Nanobody design against a DUF4382 domain-containing protein from Flavipsychrobacter stenotrophus

Target sequence: MTLFIWSSCTKAEKNVTEQPTNELLTTVQLKAVNTQDPTDTPSAKWVSIPGGSLDTSNAVLYLKNSAVYDLSVIFLDESKTPASDITADIRARGNYHLVCFGISGALSLGIVPTDHDTNSPSLPIGLRNRVTTNLIGTGNLEVTLHHQPNVKNGDCAPGSIDADVNFRVHVD

Starting nanobody, numbered sequentially along the chain: EVQLVESGGGLVQAGGSLRLSCVASGIIISISNMAWYRQPPGNERDWVATIFGGKIDYADSVKGRFTVSRDNAKNTLYLQMNSLEPEDTATYYCWDGNRYIWGQGTLVTVSS

The two are predicted to dock like this:
Amino acid sequence: MTLFIWSSCTKAEKNVTEQPTNELLTTVQLKAVNTQDPTDTPSAKWVSIPGGSLDTSNAVLYLKNSAVYDLSVIFLDESKTPASDITADIRARGNYHLVCFGISGALSLGIVPTDHDTNSPSLPIGLRNRVTTNLIGTGNLEVTLHHQPNVKNGDCAPGSIDADVNFRVHVD
Amino acid sequence: EVQLVESGGGLVQAGGSLRLSCVASGIIISISNMAWYRQPPGNERDWVATIFGGKIDYADSVKGRFTVSRDNAKNTLYLQMNSLEPEDTATYYCWDGNRYIWGQGTLVTVSS
Repeated sequence: MTLFIWSSCTKAEKNVTEQPTNELLTTVQLKAVNTQDPTDTPSAKWVSIPGGSLDTSNAVLYLKNSAVYDLSVIFLDESKTPASDITADIRARGNYHLVCFGISGALSLGIVPTDHDTNSPSLPIGLRNRVTTNLIGTGNLEVTLHHQPNVKNGDCAPGSIDADVNFRVHVD
Repeated sequence: EVQLVESGGGLVQAGGSLRLSCVASGIIISISNMAWYRQPPGNERDWVATIFGGKIDYADSVKGRFTVSRDNAKNTLYLQMNSLEPEDTATYYCWDGNRYIWGQGTLVTVSS
């Protein structure tokens, strides 16, 4: 038995680790495409940049009733030039992340994740979703990004919340 | 306390049919956002179909072959699978999108 059989080989192969601690989640976008009418492509954008104004003027999503949409949830750091694509990082670490949705007010949506991680068994991520509308109304859609290392089980409860943003949604 | 229990899986020859059941307790299926997913052996979990408020939507790979229905009196969701092919081999899961709750799954094996 040797002390270094494993560790010294790994230490000679030591990672140079870049710390991503200066990334800011400034922006959450919702982009939807009506599966029955591809010209119907509603979107919404929530922005909060430190030292600047909170910009929720475009955090409003308009959906048609009795429709089915493919919805993408996009996370960015727009404090950088060019903007940093946090969505790509979340997808790459999908085994530790879950996007969850909270619905309130006079809003009714069926939201089903259509993307998945590589856990065993694999579980949804929620960056891609199928959204169904069946009732006219207006309300709030809360989008939360959960970080669930080693505790992801398909439930929104475990882990911590990396983002918690709200969109106004109109179904008409 | 919320529980989803799938059943009806088994071995079937290509071209055959099966009906899966998902019995729910602790939730009301008729007002829930419900879905079927499947996980082929050694592969990722795939969305199959959704039912919400009377509207049903299917993945392209199963349209015309699979039918979702429910029996509100029995609080049970069904997946009727027709014209089965070997690529339909998977563990099938019922999912409740209101609480993010999964069933335990039922295995479907389609032999050629």

All structures and outcomes here were computed, and none was measured in an experiment.

Candidate 1. G53A added a methyl group to the nanobody's Gly53, a CDR2 residue whose backbone hydrogen-bonded to target Asn134. The binder with G53A was predicted to fall far short of the reference, the best design so far, which was then the starting sequence. No reliable pose emerged. The loop may have needed a backbone shape that glycine adopts easily, or lacked room for a side chain.

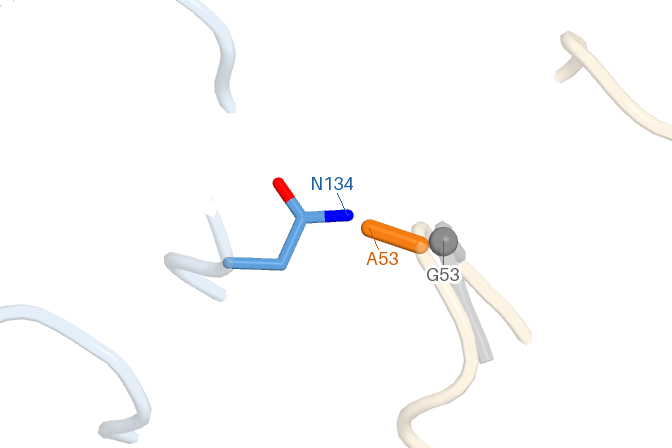
G53A laid onto the reference pose near target Asn134, with the old side chain in gray, the new one in orange and target residues in blue. In every panel, a dashed line is a polar contact in that particular model; a bond that most other predictions lack is treated as absent in the text.

Candidate 2. N33R/T50N changed two residues facing the same target strand. Asn33 in CDR1 had rested on target Gly110 and hydrogen-bonded to the backbone of Ile111, while Thr50 in CDR2 had touched target Val112. For this variant, predicted affinity fell sharply relative to the reference. The complex could not be modelled with confidence. Arginine may have crowded the strand, or asparagine may have been too polar beside valine, but the two effects could not be separated.

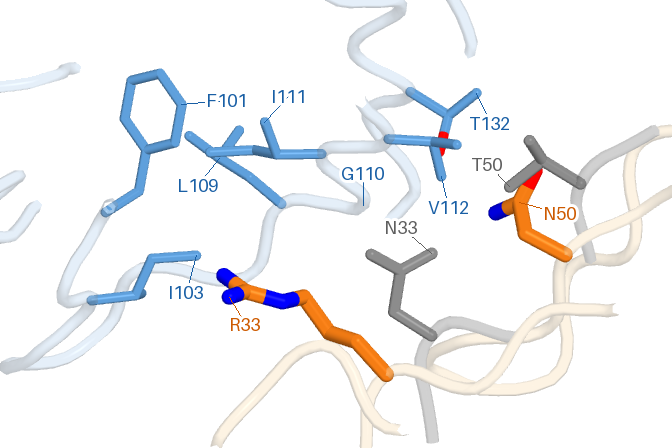
N33R/T50N near target Gly110, Ile111 and Val112.

Candidate 3. N33H changed Asn33 alone, putting an imidazole ring in place of the amide that met target Gly110 and Ile111. With N33H in place, the binder was expected to bind much worse than the reference. Its placement was uncertain. Histidine can also form hydrogen bonds, but its ring was perhaps too bulky so close to the target backbone.

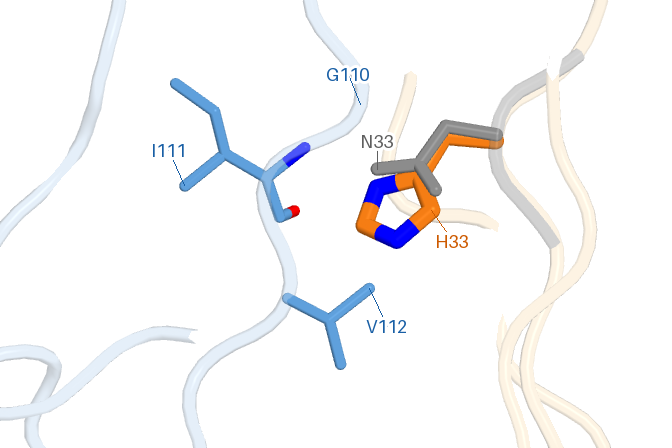
N33H laid onto the reference pose beside target Gly110, Ile111 and Val112.

Candidate 4. W95V shrank Trp95 in CDR3, which had lain against target Val112 and Pro113. Modelling suggested far poorer binding than for the reference, and gave no dependable pose. Valine is hydrophobic too, but it probably could not cover this nonpolar patch as the broad indole ring had.

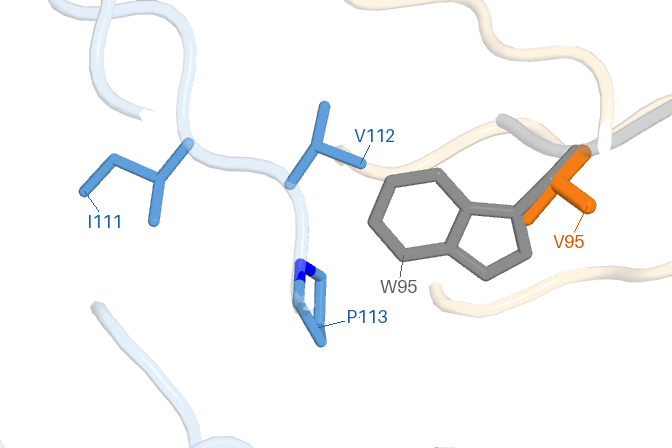
W95V laid onto the reference pose beside target Val112 and Pro113.

Candidate 5. G53N/Y100F replaced the glycine next to target Asn134 and removed the hydroxyl from Tyr100 in CDR3. That tyrosine had contacted target Cys100 and Cys156 and hydrogen-bonded to the backbone of Phe101. Together the changes greatly impaired predicted binding, leaving no trustworthy pose. Losing Gly53 might have been enough, as in candidate 1, so the effect of phenylalanine remained unknown.

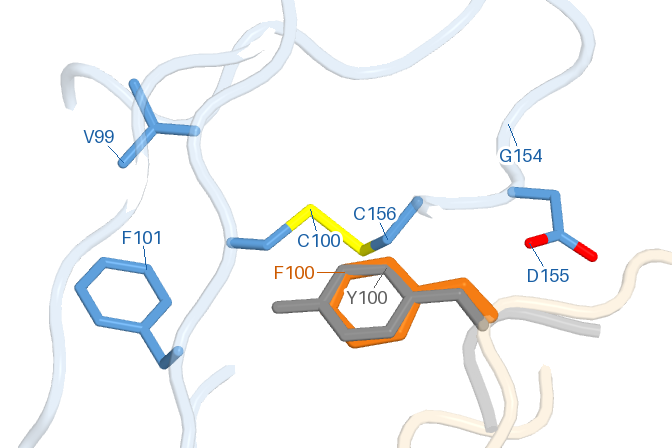
The Y100F change near target Cys100, Phe101 and Cys156.

Candidate 6. K55P put proline at Lys55 in CDR2, which had leaned on target Val68 and Thr132. Given K55P, the model expected greatly diminished binding. It found no convincing arrangement of the two chains. Proline lacks the long hydrocarbon stem of lysine and restricts the backbone, so it may have both removed packing and distorted the loop.

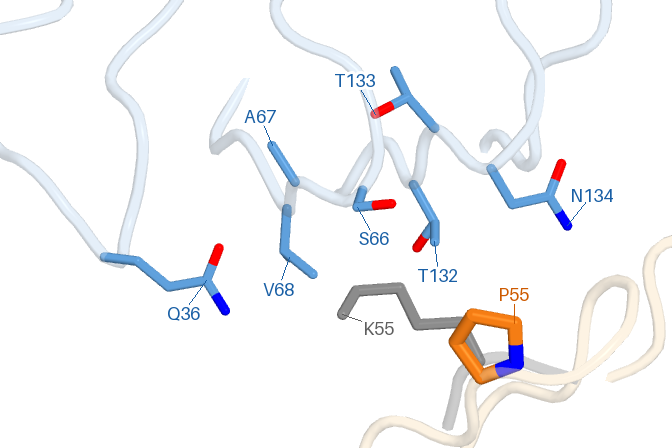
K55P near target Val68 and Thr132.

Candidate 7. Y100K swapped the binder's Tyr100, with its contacts to target Cys100, Phe101 and Cys156, for a flexible, positively charged residue. The binder with Y100K was predicted to underperform the reference by a wide margin. It had no well-defined pose. A charge was plausibly a poor fit beside the largely nonpolar cysteines.

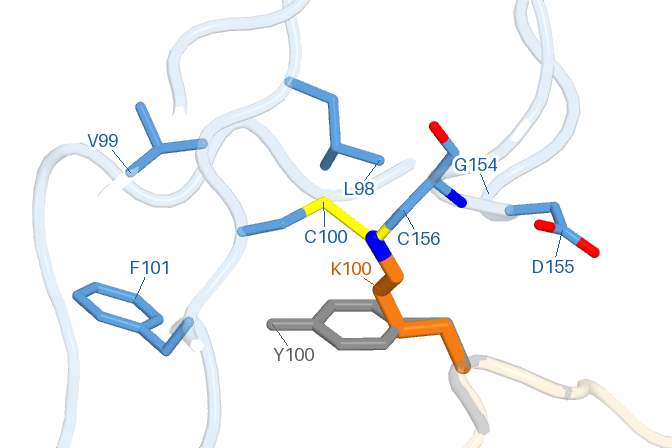
Y100K laid onto the reference pose near target Cys100, Phe101 and Cys156.

Candidate 8. N33A/I56T trimmed Asn33, the partner of target Gly110 and Ile111, and changed Ile56 in CDR2, which had no lasting target contact. For this variant, predicted affinity rose, and it became the reference. Ala33 still touched Gly110 but lost the hydrogen bond, Thr56 stayed off the target, and framework Glu44 gained contact with target Ser122. Taken with the arginine and histidine variants, this suggested that small size mattered more than hydrogen bonding at position 33. Neither change was tested alone, however, so neither could be given the credit.

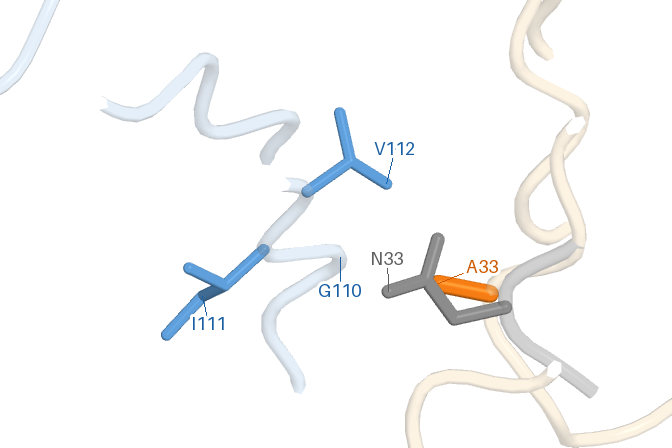
The N33A change beside target Gly110, Ile111 and Val112.

Candidate 9. T50S removed a methyl group from Thr50, which sat against target Val112. With T50S in place, the binder was expected to bind better, and it took over as the reference, carrying N33A/I56T with it. Ser50 touched the same valine, so the contacts did not explain the gain. A smaller side chain may simply have fitted more comfortably.

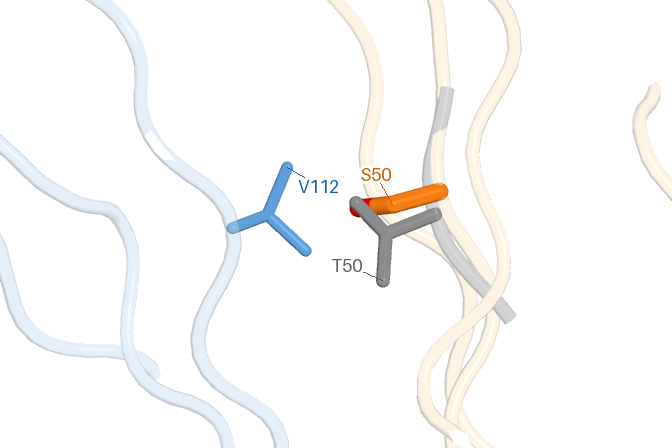
T50S beside target Val112.

Candidate 10. F52V shortened Phe52 in CDR2, whose ring spanned target Ser108, Leu109, Gly110, Thr132 and Asn134 in the reference. Modelling suggested much poorer binding. Val52 kept Gly110 and Thr132 and made a backbone hydrogen bond to Asn134, but no longer reached Ser108 or Leu109. The binder's Tyr37 also came against target Val112, while Ser50 lost that contact. The new interactions apparently could not make up for the ring's coverage.

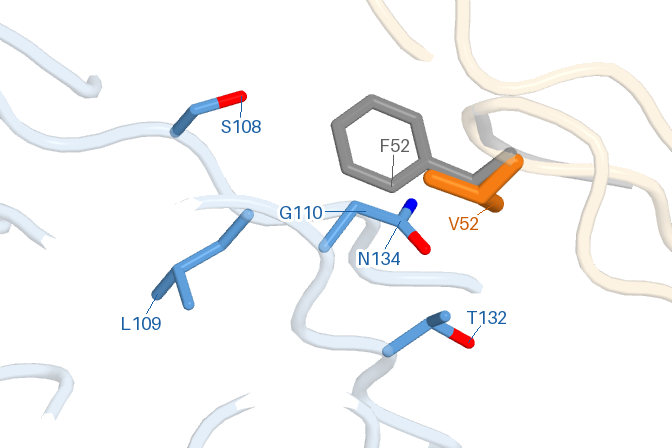
F52V among target Ser108, Leu109, Gly110, Thr132 and Asn134.

Candidate 11. F52M tried a longer, flexible hydrophobic side chain on the same patch that Phe52 covered. The change severely weakened predicted binding relative to the reference. Met52 touched target Leu109 and Gly110 and hydrogen-bonded to Asn134 through its backbone, but missed Ser108 and Thr132. Target Val112 gained contact with the binder's Ala35 and Tyr37 and lost it with Ser50. Hydrophobicity alone seemed insufficient without a broad, flat shape.

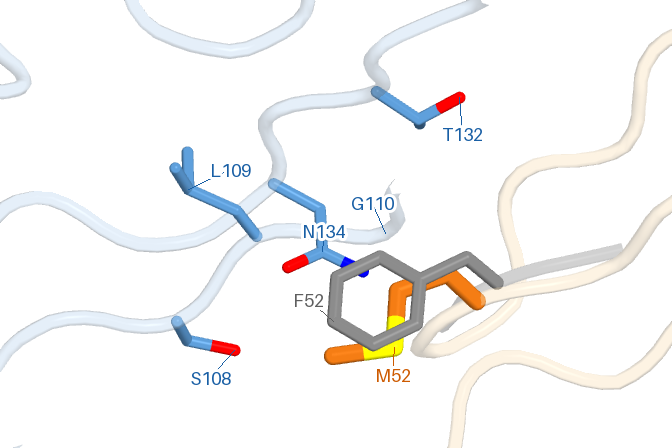
F52M among target Ser108, Leu109, Gly110, Thr132 and Asn134.

Candidate 12. F52G removed the Phe52 side chain that lay between target Ser108 and Asn134. Given F52G, the model expected binding far below that of the reference. Unlike the valine and methionine variants, this one yielded no credible pose. Glycine presumably left the patch uncovered and may also have loosened CDR2.

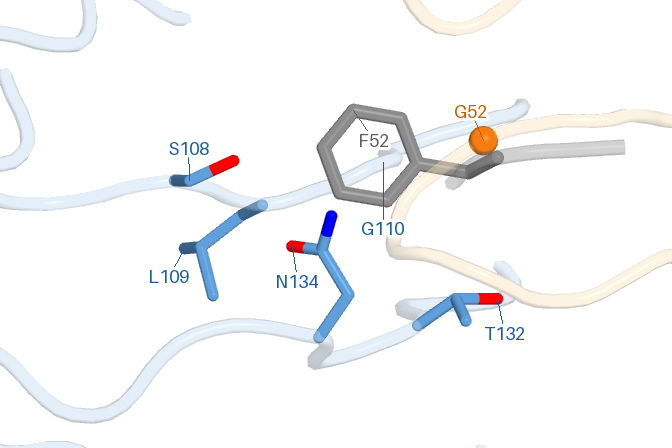
F52G near target Ser108, Leu109, Gly110, Thr132 and Asn134.

Candidate 13. F52H/Y100M put a smaller, polar ring at Phe52, over target Gly110 and its neighbors, and methionine at Tyr100, beside target Cys100 and Cys156. The binder with both changes was predicted to trail the reference badly. It could not be placed reliably. The other results at position 52 made histidine a likely cause, but methionine at position 100 was never assessed separately.

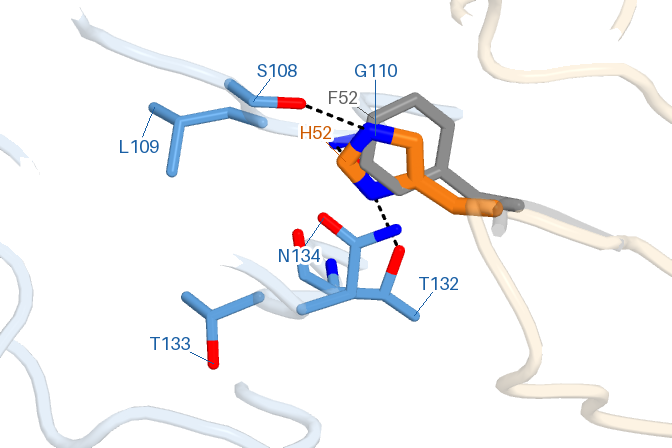
The F52H change near target Ser108, Leu109, Gly110, Thr132 and Asn134.

Candidate 14. D57Y replaced Asp57 in CDR2, which formed a salt bridge with target Arg130. For the D57Y variant, predicted affinity dropped steeply from that of the reference, and the pose was unresolved. Tyrosine removed the negative charge and added bulk, and either could have upset the fit beside the arginine.

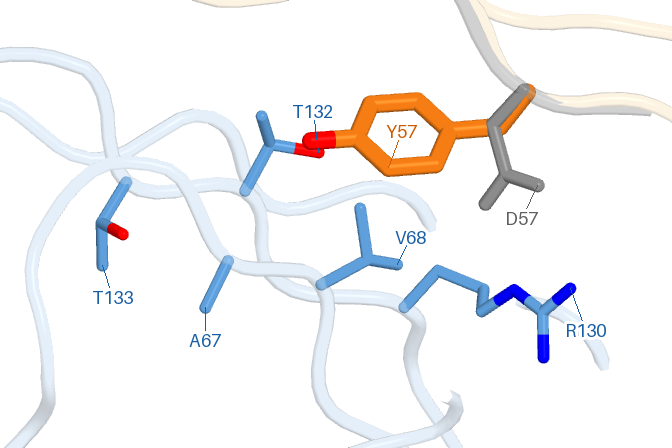
D57Y laid onto the reference pose near target Val68, Arg130 and Thr132.

Candidate 15. Y100L put a branched aliphatic residue at the binder's Tyr100, which still touched target Cys100 and Cys156 and hydrogen-bonded to Phe101. With Y100L in place, the binder was expected to bind better, and it became the reference. Leu100 only grazed target Gly154, Asp155 and Cys156. Elsewhere, the binder's Arg45 gained contact with target Pro121, Asp46 hydrogen-bonded to His116, and Asp57 settled against Val68. Leucine may have let the nanobody seat itself better without introducing a charge as lysine had. The result also suggested that the tyrosine's hydrogen bond was dispensable.

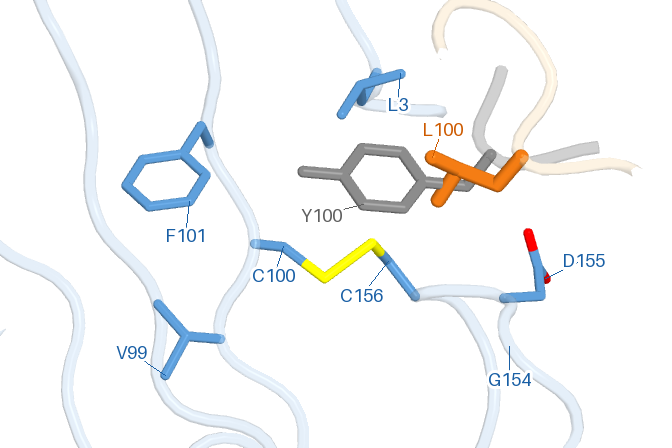
Y100L near target Gly154, Asp155 and Cys156.

The best design overall was candidate 15, which carried N33A/T50S/I56T/Y100L. It had a confidently modelled interface and was predicted to bind far better than the starting nanobody.

Final sequence: EVQLVESGGGLVQAGGSLRLSCVASGIIISISAMAWYRQPPGNERDWVASIFGGKTDYADSVKGRFTVSRDNAKNTLYLQMNSLEPEDTATYYCWDGNRLIWGQGTLVTVSS

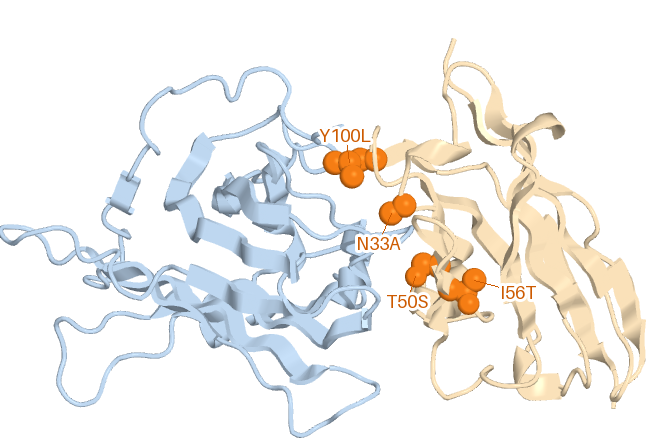
The whole final complex, with the target in pale blue, the binder in pale orange and the side chains that differ from the start as orange spheres.

The predictions favored a binder that covered the target strand from Gly110 to Pro113 with large aromatics and kept the residues between them small. Phe52 spread across target Gly110 and its surroundings, and Trp95 covered Val112 and Pro113. Serine was preferred to threonine at binder position 50, and alanine suited position 33, though it was only seen together with Thr56. CDR2 did best with Gly53, with Lys55 along target Val68 and Thr132, and with Asp57 paired to target Arg130. At binder position 100, neutral leucine was favored despite making little contact.

The framework also carried much of the modelled interface, although it was never varied. Tyr37 hydrogen-bonded to target Pro113, Glu44 through Asp46 engaged target His116, Pro121 and Ser122, Trp47 lay on Val112, Thr114 and Arg130, and Trp102 met Pro124. The binder's Lys63 remained close to the like charge of target Arg130, and changing it was not tested.

The predictions argued against bulk at binder position 33, smaller or non-aromatic replacements for Phe52 and Trp95, a side chain at 53, proline at 55, trading the acid at 57 for tyrosine, and lysine at 100.